# Substitutions in an antibody Fv against serine acetyltransferase

The target is serine acetyltransferase from Candidatus Fimimorpha faecalis.

Target sequence: MQHSVTIGKLDTHDAPVIEENVFIGARAVILGNITIGKNSKIGAGAVVLTDVPPNCTAVGVPAKIIKRED

Starting Fv, numbered sequentially along each chain: VH: EVQLVESGGGVVQPGGSLRLSCAASGFTFEYDRLHWVRQAPGKGLEWVSVILWGGSRKYYADSVKGRFSISRDDSKNSLYLQMNSLRTEDTALYYCAKNLVENEEGDIIYELGLDVWGQGTTVTVSS VL: QSVLTQPPSASGTPGQRVTISCSGSSSISGLYDVNWYQQLPGTAPKLLIYSNNERPSGVPDRFSGSKSGTSASLAISGLQSEDEADYYCAAPEISNRIVFGGGTKLTVL

Co-folded model of the target and the binder:
Amino acid sequence: MQHSVTIGKLDTHDAPVIEENVFIGARAVILGNITIGKNSKIGAGAVVLTDVPPNCTAVGVPAKIIKRED
Amino acid sequence: EVQLVESGGGVVQPGGSLRLSCAASGFTFEYDRLHWVRQAPGKGLEWVSVILWGGSRKYYADSVKGRFSISRDDSKNSLYLQMNSLRTEDTALYYCAKNLVENEEGDIIYELGLDVWGQGTTVTVSS
Amino acid sequence: QSVLTQPPSASGTPGQRVTISCSGSSSISGLYDVNWYQQLPGTAPKLLIYSNNERPSGVPDRFSGSKSGTSASLAISGLQSEDEADYYCAAPEISNRIVFGGGTKLTVL
């Protein structure tokens, strides 16, 4: 997990679930009752508001989900 | 030729139970989120439930929470909805549906748009 | 709680342009992308627009979507009689739900 990452609940009691081997870039924001699938990468500065399946990359604001090739 | 086909609908009295099935063909479940959406006669669409990849997480509309249970069996390419303690307001056509996952160019489009729908199976709860 | 509001009906004549609105809030349509569904009589819904303004393969370019702030709009140009259907906007909600608008019945006069 890089510097200044925000992981938070919104208006629910459920926080994001981060599965194993997830890389989270600096200044990323991950919010809501969502799951970040194993082996996925969250790009620096991304705002992730939807589930990210395993072995994907999430980049941008709001994040777009891209299949990981590497 | 991706298809979803629902079954298991029927007529049941209030308080009864029913199990819906949704069989997939033309694809195998991988990253898909699988949904149930219902439509009462003459009414709009109402989201009911979702189950994430591998059955990892399950979410329900408040109107059905505690009464309905969603499940999936990826080895059988099947989605299920167990409906207990049924009420007359649960009377509806029940669709299964899945997220758009990938476009023609191979880009992952994991938007919450539902691009494949079944034909629906009718559930009637009446005395 | 969360609501996407659509007009209950809309109408137009063949060849005209019709716009259907979808009003949401900062926690739904302001935060998430809006999708649109077409439901022809007696059939299952069909995804018409995703990601606010993208068309799936097979959807004619006379259908277009847009979003500004918390409001989304579906536009149908070159209106045809087969466009007579119910149209629903939808967006994800924070708690992993999908919120559908109430639907708009489009009549082609």
């Amino acid at each position: 997990m890089q510097h200044s990452v925000t992981i938070g609940k919104l208006d629910t009691h459920d926080a994001p679930v981060i599965e194993e081997n997830v890389f989270i870039g600096a200044r990323a924001v991950i919010l809501g009752n969502i799951t970040i699938g194993k082996n996925s990468k969250i790009g620096a500065g991304a705002v992730v508001l939807t589930d990210v399946p395993p072995n994907c990359t999430a980049v941008g604001v709001p994040a777009k989900i891209i299949k990981r090739e590497d | 030729e991706v298809q979803l086909v629902e079954s298991g609908g029927g007529v049941v009295q209030p308080g009864g139970s029913l199990r819906l099935s949704c069989a997939a063909s033309g694809f195998t479940f991988e990253y898909d989120r699988l949904h149930w959406v219902r439509q009462a006669p003459g009414k709009g669409l109402e989201w009911v439930s979702v189950i994430l990849w591998g059955g990892s997480r399950k979410y329900y509309a408040d109107s059905v929470k505690g009464r309905f249970s969603i499940s999936r069996d990826d080895s059988k390419n099947s989605l299920y909805l167990q409906m207990n303690s049924l009420r007359t307001e649960d009377t509806a056509l029940y669709y299964c549906a899945k997220n758009l996952v990938e476009n023609e160019e191979g880009d992952i489009i994991y938007e919450l748009g539902l691009d494949v729908w079944g034909q629906g199976t009718t559930v009637t709860v009446s005395s | 709680q969360s609501v996407l509001t659509q007009p209950p009906s809309a109408s137009g004549t063949p060849g005209q342009r019709v716009t259907i609105s979808c009003s949401g809030s900062s926690s739904i349509s302001g935060l998430y992308d809006v999708n649109w569904y077409q439901q022809l009589p007696g059939t299952a819904p069909k995804l018409l627009i995703y990601s606010n303004n993208e068309r799936p393969s097979g959807v004619p370019d006379r259908f277009s979507g847009s979003k500004s702030g918390t409001s989304a709009s579906l536009a149908i140009s070159g209106l045809q009689s087969e466009d007579e259907a119910d149209y629903y906007c939808a967006a994800p909600e924070i708690s992993n739900r999908i919120v559908f608008g109430g639907g708009t019945k489009l009549t082609v006069l």

All structures and binding outcomes here come from computational prediction, not from measurement.

## Heavy L112D and light I28Y

What happens with heavy L112D in CDR-H3 and light I28Y in CDR-L1?

Result: Predicted affinity rises, and this design becomes the reference. Neither old side chain had a lasting contact. Light Y28 now rests against target L10 and hydrogen-bonds to its backbone, while heavy D112 only grazes target T50. Elsewhere, heavy E30 gains a salt bridge and heavy I108 a backbone hydrogen bond, both with target K67. Credit cannot be divided between the substitutions.

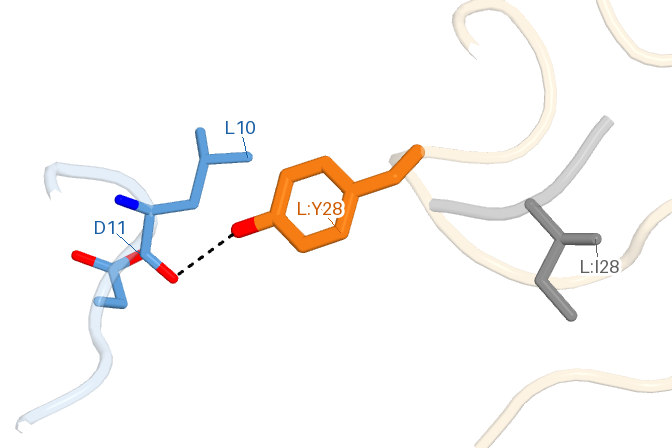
Light I28Y near target L10 and D11, with the old binder laid onto the new pose: old side chain gray, new one orange, target residues blue. Each close-up shows one of several predicted models, with close polar atoms joined by dashes; the description keeps to bonds found in a majority of the models.

## Heavy D112G and light S95R

How does heavy D112G fare alongside light S95R in CDR-L3?

Result: The design ranks far worse. Heavy G112 loses the faint contact with target T50, and light 95 trades a brush with target N33 for one with D11. The backbone bond between heavy I108 and target K67 also disappears. Added glycine flexibility might unsettle CDR-H3, but arginine could equally be responsible.

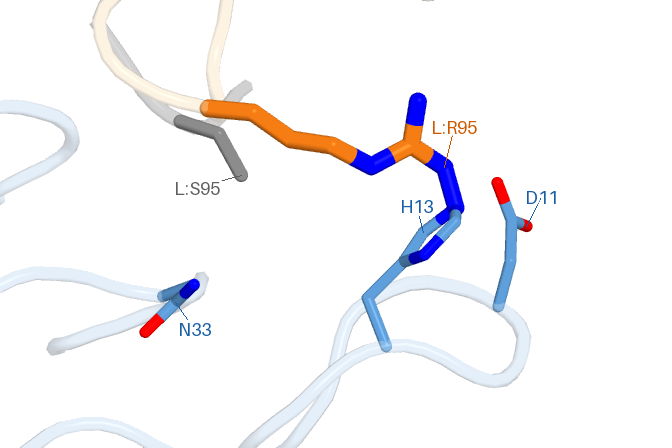
Light S95R with target D11, H13 and N33.

## Heavy Y110H and light S51H

What do two histidines do, heavy Y110H in CDR-H3 and light S51H in CDR-L2?

Result: Predicted affinity falls. Heavy H110 preserves the tyrosine's backbone bond and packing with target I65, and adds P53. Light H51 loses the serine's marginal contact with target K64. Two polar links also go, heavy E30 to target K67 and heavy R33 to target T50, which may outweigh the added packing.

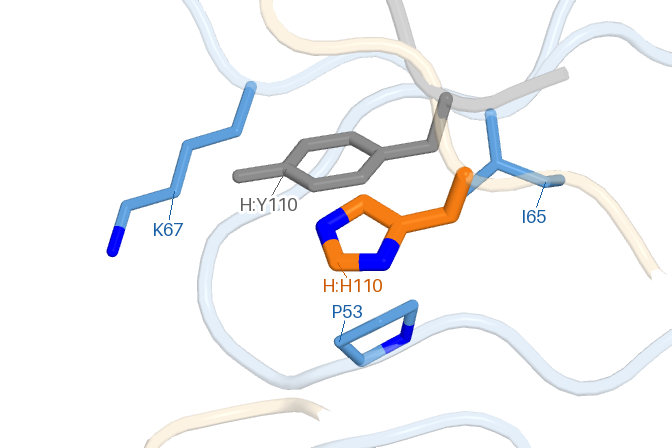
Heavy Y110H with target P53, I65 and K67.

## Heavy D107G and light D33G

What if two aspartates become glycine, through heavy D107G in CDR-H3 and light D33G in CDR-L1?

Result: Predicted affinity is essentially unchanged, and the reference stays. Heavy 107 gives up packing against target I66 and a salt bridge with R68, while light 33 retreats from target P62. New contacts, heavy E111 with target K64 and light N96 with target T50, may compensate, or the aspartates may contribute little.

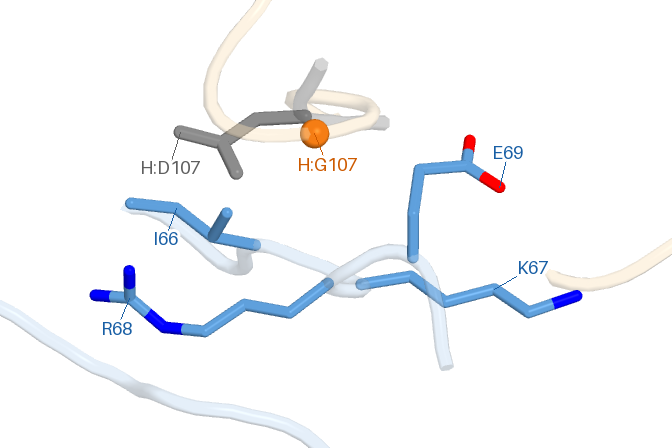
Heavy D107G with target I66, K67, R68 and E69.

## Heavy G54D and light D33E

Where does heavy G54D in CDR-H2, paired with light D33E, leave the design?

Result: The calculation favors it, and it becomes the reference. The longer light E33 keeps its contact with target P62 and reaches K64 for a salt bridge. Heavy 54 makes no lasting contact before or after. The gain comes despite heavy R33 losing its hydrogen bond to target T50 and heavy W53 leaving target P54.

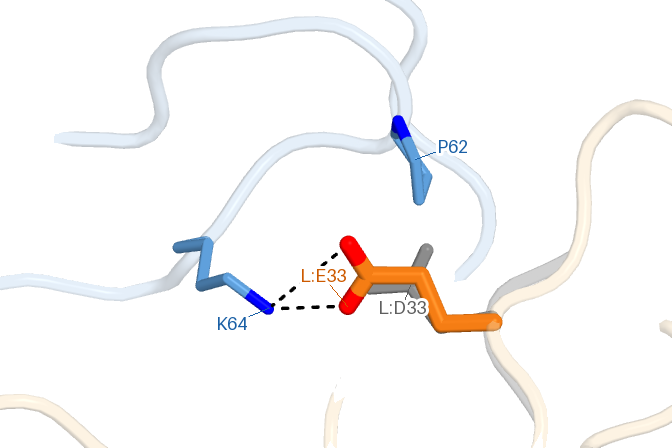
Light D33E with target P62 and K64.

## Heavy Y110K

What follows from heavy Y110K alone?

Result: Predicted affinity decreases sharply. Tyrosine lay against target I65 and shared a backbone hydrogen bond with it, whereas lysine does neither. Heavy G106 and I108 lose their backbone bonds to target E69 and K67, and heavy D107 leaves target I66. A flexible, charged side chain apparently suits this hydrophobic spot poorly, and the loop's pairing with the target strand comes apart.

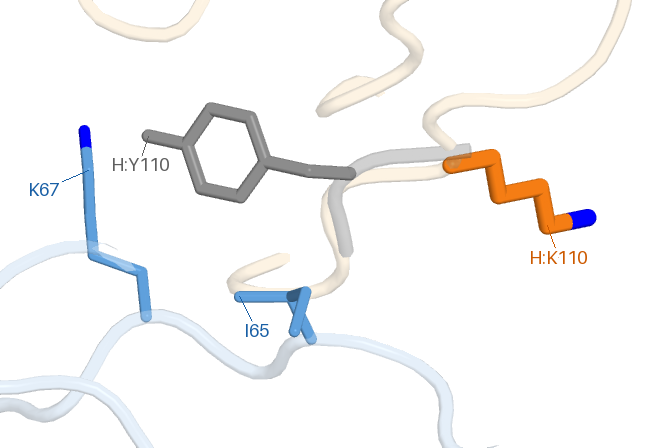
Heavy Y110K with target I65 and K67.

## Heavy Y110I and light Y32P

How does heavy Y110I perform with light Y32P in CDR-L1?

Result: This design ranks worse. Heavy I110 retains both the backbone bond and the packing with target I65. Light P32, however, abandons the tyrosine's contact with target L49 and only skims P62, and heavy Y31 loses target P53 and C56. Gains elsewhere, including light Y28 against target V47, seem insufficient to replace these aromatic contacts.

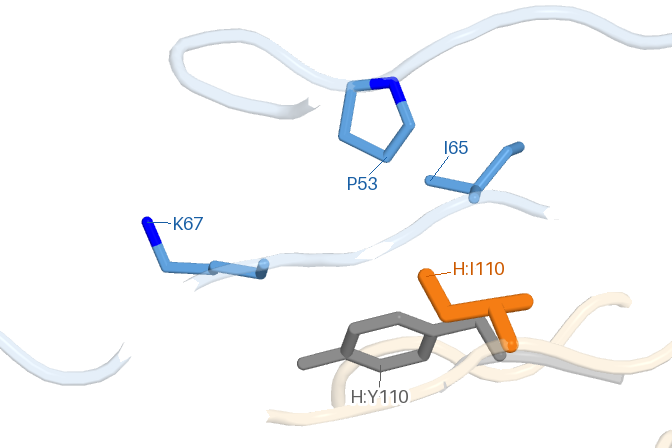
Heavy Y110I with target P53, I65 and K67.

## Heavy E30L and light I94V

What is the effect of heavy E30L in CDR-H1 with light I94V in CDR-L3?

Result: Predicted affinity is lower. Leucine cannot make the salt bridge from heavy 30 to target K67, and neighboring heavy Y31 loses target C56. Light 94, previously just within reach of target G32 and N33, now meets L10. The missing charge pair is a plausible cause, though it is not isolated.

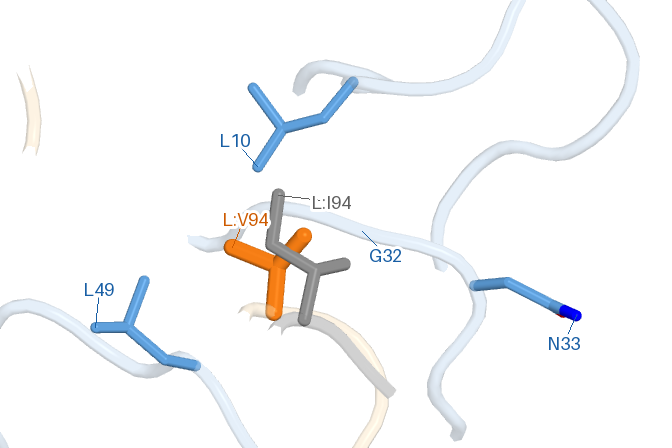
Light I94V with target L10, G32, N33 and L49.

## Heavy D107G and heavy I109V

What comes of shrinking two CDR-H3 side chains with heavy D107G and I109V?

Result: The design ranks about level with the reference, which is retained. Heavy G107 again forfeits target I66 and the R68 salt bridge, while heavy 109 remains a marginal contact for target I65 and I66. Heavy G106 and I108 lose their hold on target E69, and light L31 gains target L49. This second neutral outcome suggests that heavy D107 is dispensable.

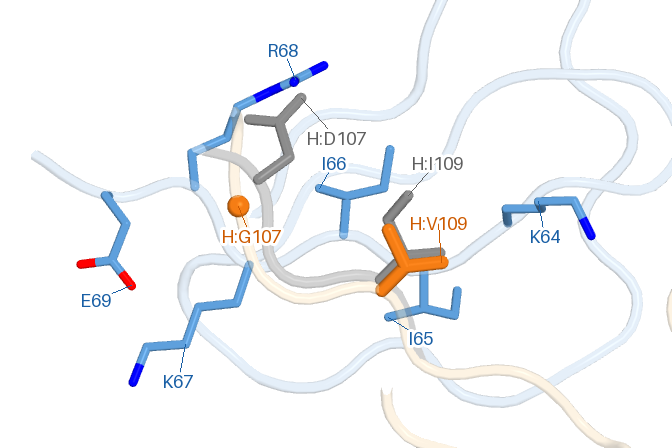
Heavy D107G and I109V with target K64 through E69.

## Light E33F and light N96Y

How are two aromatic rings received, light E33F in CDR-L1 and N96Y in CDR-L3?

Result: The calculation strongly disfavors them. Light F33 lies against target P62 and K64 but has no charge for the salt bridge. Light Y96 still hydrogen-bonds to target D51, now also to its backbone, and spreads over I34, T50 and D51. Meanwhile heavy W53 loses target D51 and V52, and heavy Y31 loses target C56. The added bulk may displace the heavy chain.

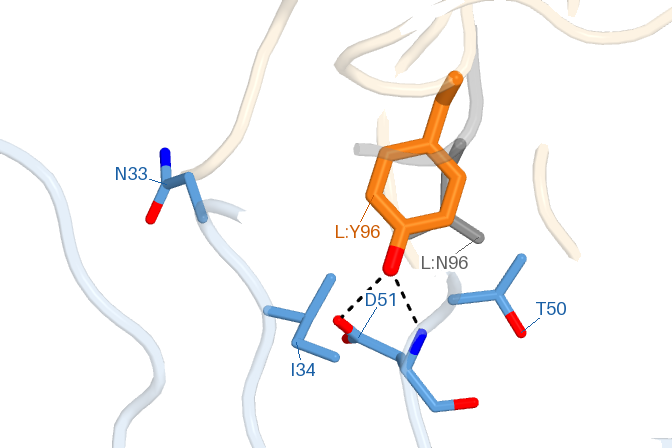
Light N96Y with target N33, I34, T50 and D51.

## Light E33D

What happens when light E33D restores the original aspartate?

Result: Predicted affinity hardly moves, so the reference keeps light E33. Aspartate still meets target P62 but loses the K64 salt bridge, while light N96 picks up target T50. That bridge therefore seems to be worth little. The earlier gain may owe more to heavy G54D, although contacts do not explain how.

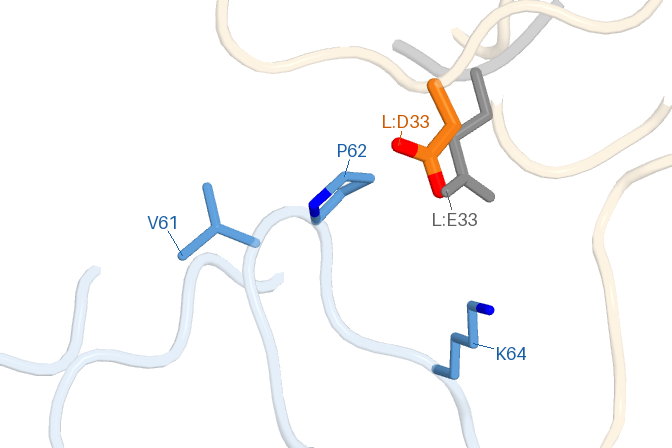
Light E33D with target V61, P62 and K64.

## Heavy R57T and light N96V

How does heavy R57T in CDR-H2 combine with light N96V?

Result: The calculation shows no clear preference, and the reference stands. Threonine gives up heavy R57's packing against target T35 and its salt bridge with D51. Light 96 exchanges its hydrogen bond to target D51 for contact with T50, and light I94 gains target L49. Nonpolar contact may offset the lost polar links.

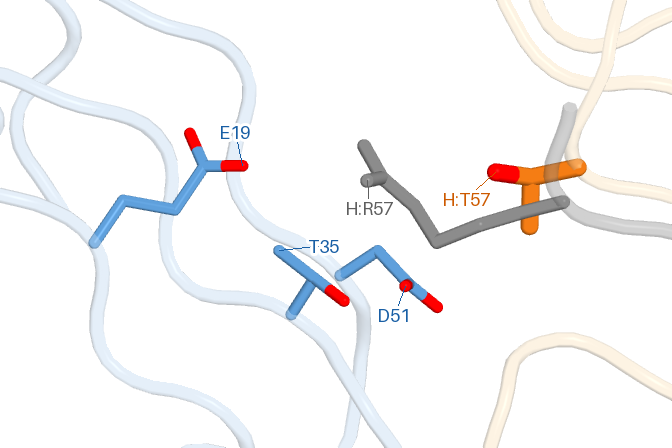
Heavy R57T with target E19, T35 and D51.

## Heavy R57W and heavy N103D

What about heavy R57W together with heavy N103D in CDR-H3?

Result: Predicted affinity decreases. Heavy W57 keeps target T35, adds V17 and hydrogen-bonds to E19, while heavy R33 takes over the salt bridge with target D51. Heavy N103 had hydrogen-bonded to target E69, but aspartate puts like charges together, a likely penalty. Heavy Y31 also loses target P53 and C56, and heavy Y59 its bond to the target N33 backbone.

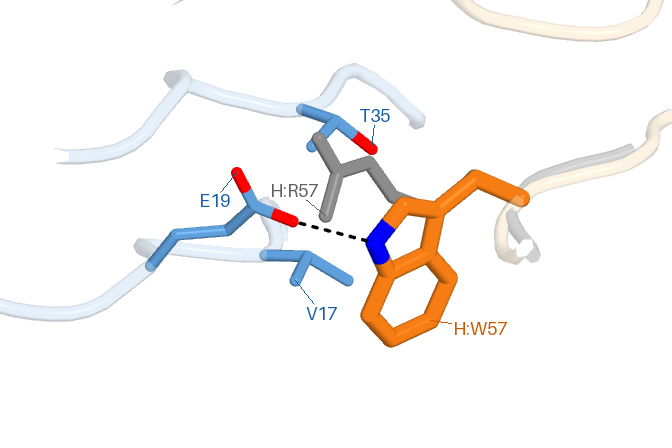
Heavy R57W with target V17, E19 and T35, the old binder laid onto the new pose.

## Light Y28W and light L31H

How does CDR-L1 respond to light Y28W and L31H?

Result: Predicted affinity holds steady, and neither substitution is carried forward. Tryptophan leans on target L31, as the tyrosine does in this comparison, so either large ring seems to serve. Light 31 stays peripheral, still skimming target V61 and P62 but no longer V47 or L49.

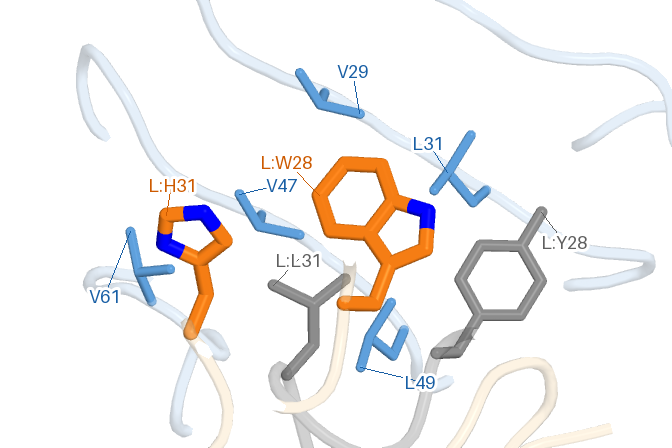
Light Y28W and L31H with target V29, L31, V47, L49 and V61.

## Heavy D107I

What does heavy D107I do by itself?

Result: Predicted affinity increases, making this design the reference. Isoleucine keeps the contact with target I66 and replaces the R68 salt bridge with packing against that residue. Heavy I109 also settles onto target I66. Since glycine was tolerated here, the charge probably offered little, while a branched hydrophobe adds useful nonpolar surface and suits an extended backbone.

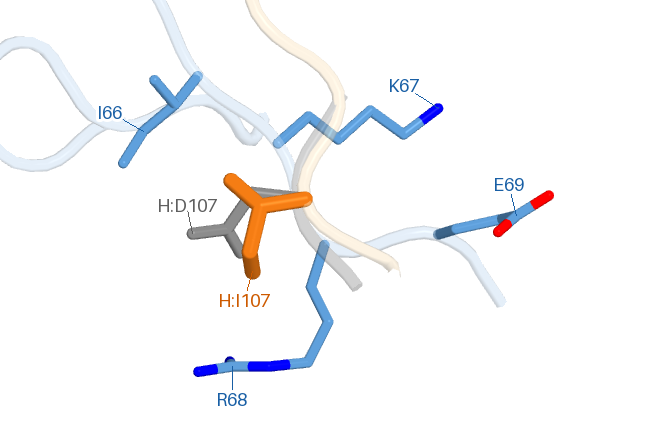
Heavy D107I with target I66, K67, R68 and E69.

## Heavy Y110F and light S51A

What is the outcome of removing two hydroxyls with heavy Y110F and light S51A?

Result: The design is disfavored by the calculation. Heavy F110 maintains the backbone bond and packing with target I65 and adds I66. Light A51 cannot make the hydrogen bond that serine forms with target K64 in this reference, and heavy Y31 loses target C56. Either hydroxyl could matter.

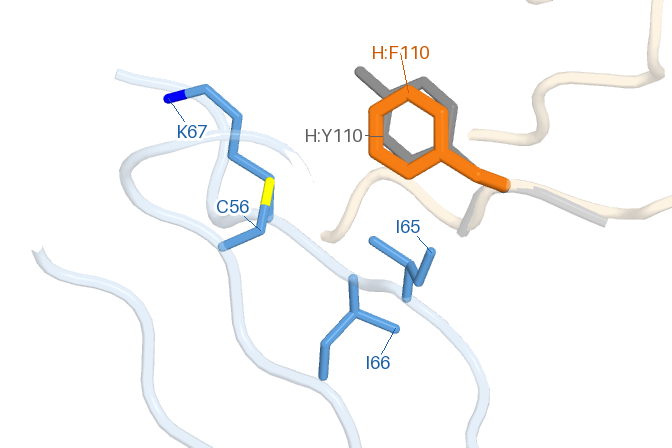
Heavy Y110F with target C56, I65, I66 and K67.

## Heavy G106I and light Y28N

How does heavy G106I in CDR-H3 do with light Y28N?

Result: Predicted affinity falls steeply. Heavy 106 keeps its backbone bond to target E69, but the small, polar light N28 loses the ring's contact with target L10 and finds no replacement. That loss is a likely contributor, though isoleucine may also strain a loop position suited to glycine.

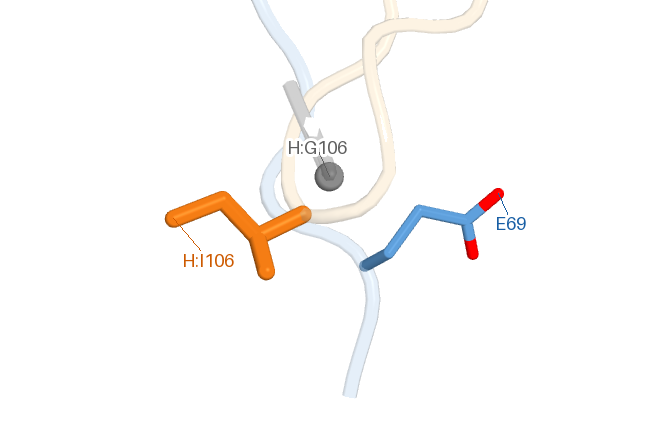
Heavy G106I with target E69.

## What the predictions favor

The best design is the one made by heavy D107I, which also carries heavy G54D and L112D and light I28Y and D33E. It ranks far better than the start, and its modelled interface is confident.

Final sequence: VH: EVQLVESGGGVVQPGGSLRLSCAASGFTFEYDRLHWVRQAPGKGLEWVSVILWDGSRKYYADSVKGRFSISRDDSKNSLYLQMNSLRTEDTALYYCAKNLVENEEGIIIYEDGLDVWGQGTTVTVSS VL: QSVLTQPPSASGTPGQRVTISCSGSSSYSGLYEVNWYQQLPGTAPKLLIYSNNERPSGVPDRFSGSKSGTSASLAISGLQSEDEADYYCAAPEISNRIVFGGGTKLTVL

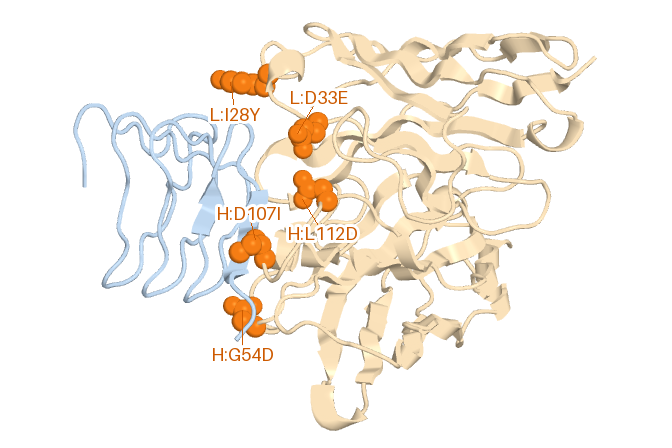
The final complex, target pale blue and binder pale orange, with side chains that differ from the start as orange spheres.

The predictions favor a CDR-H3 that runs along the target's C-terminal strand, with heavy G106, I108 and Y110 pairing backbone to backbone with target E69, K67 and I65. Heavy 107 does best with a branched hydrophobe against target I66 and R68. Heavy 110 does best with tyrosine: every design replacing it ranks worse, though only lysine is tested alone.

Around this core, the favored designs keep a large aromatic at light 28 near target L10 or L31, light Y32 on target L49, and heavy Y31 and W53 around target P53. They also keep an acid at heavy 30 facing target K67, a neutral amide at heavy 103 beside target E69, and light S51 near target K64. The salt bridges from heavy R57 and light E33 appear negotiable.

The clearest thing to avoid is lysine at heavy 110. Paired substitutions also caution against an acid beside target E69, a small polar residue at light 28, bulk at light 95 or 96, and replacing heavy G106 or D112.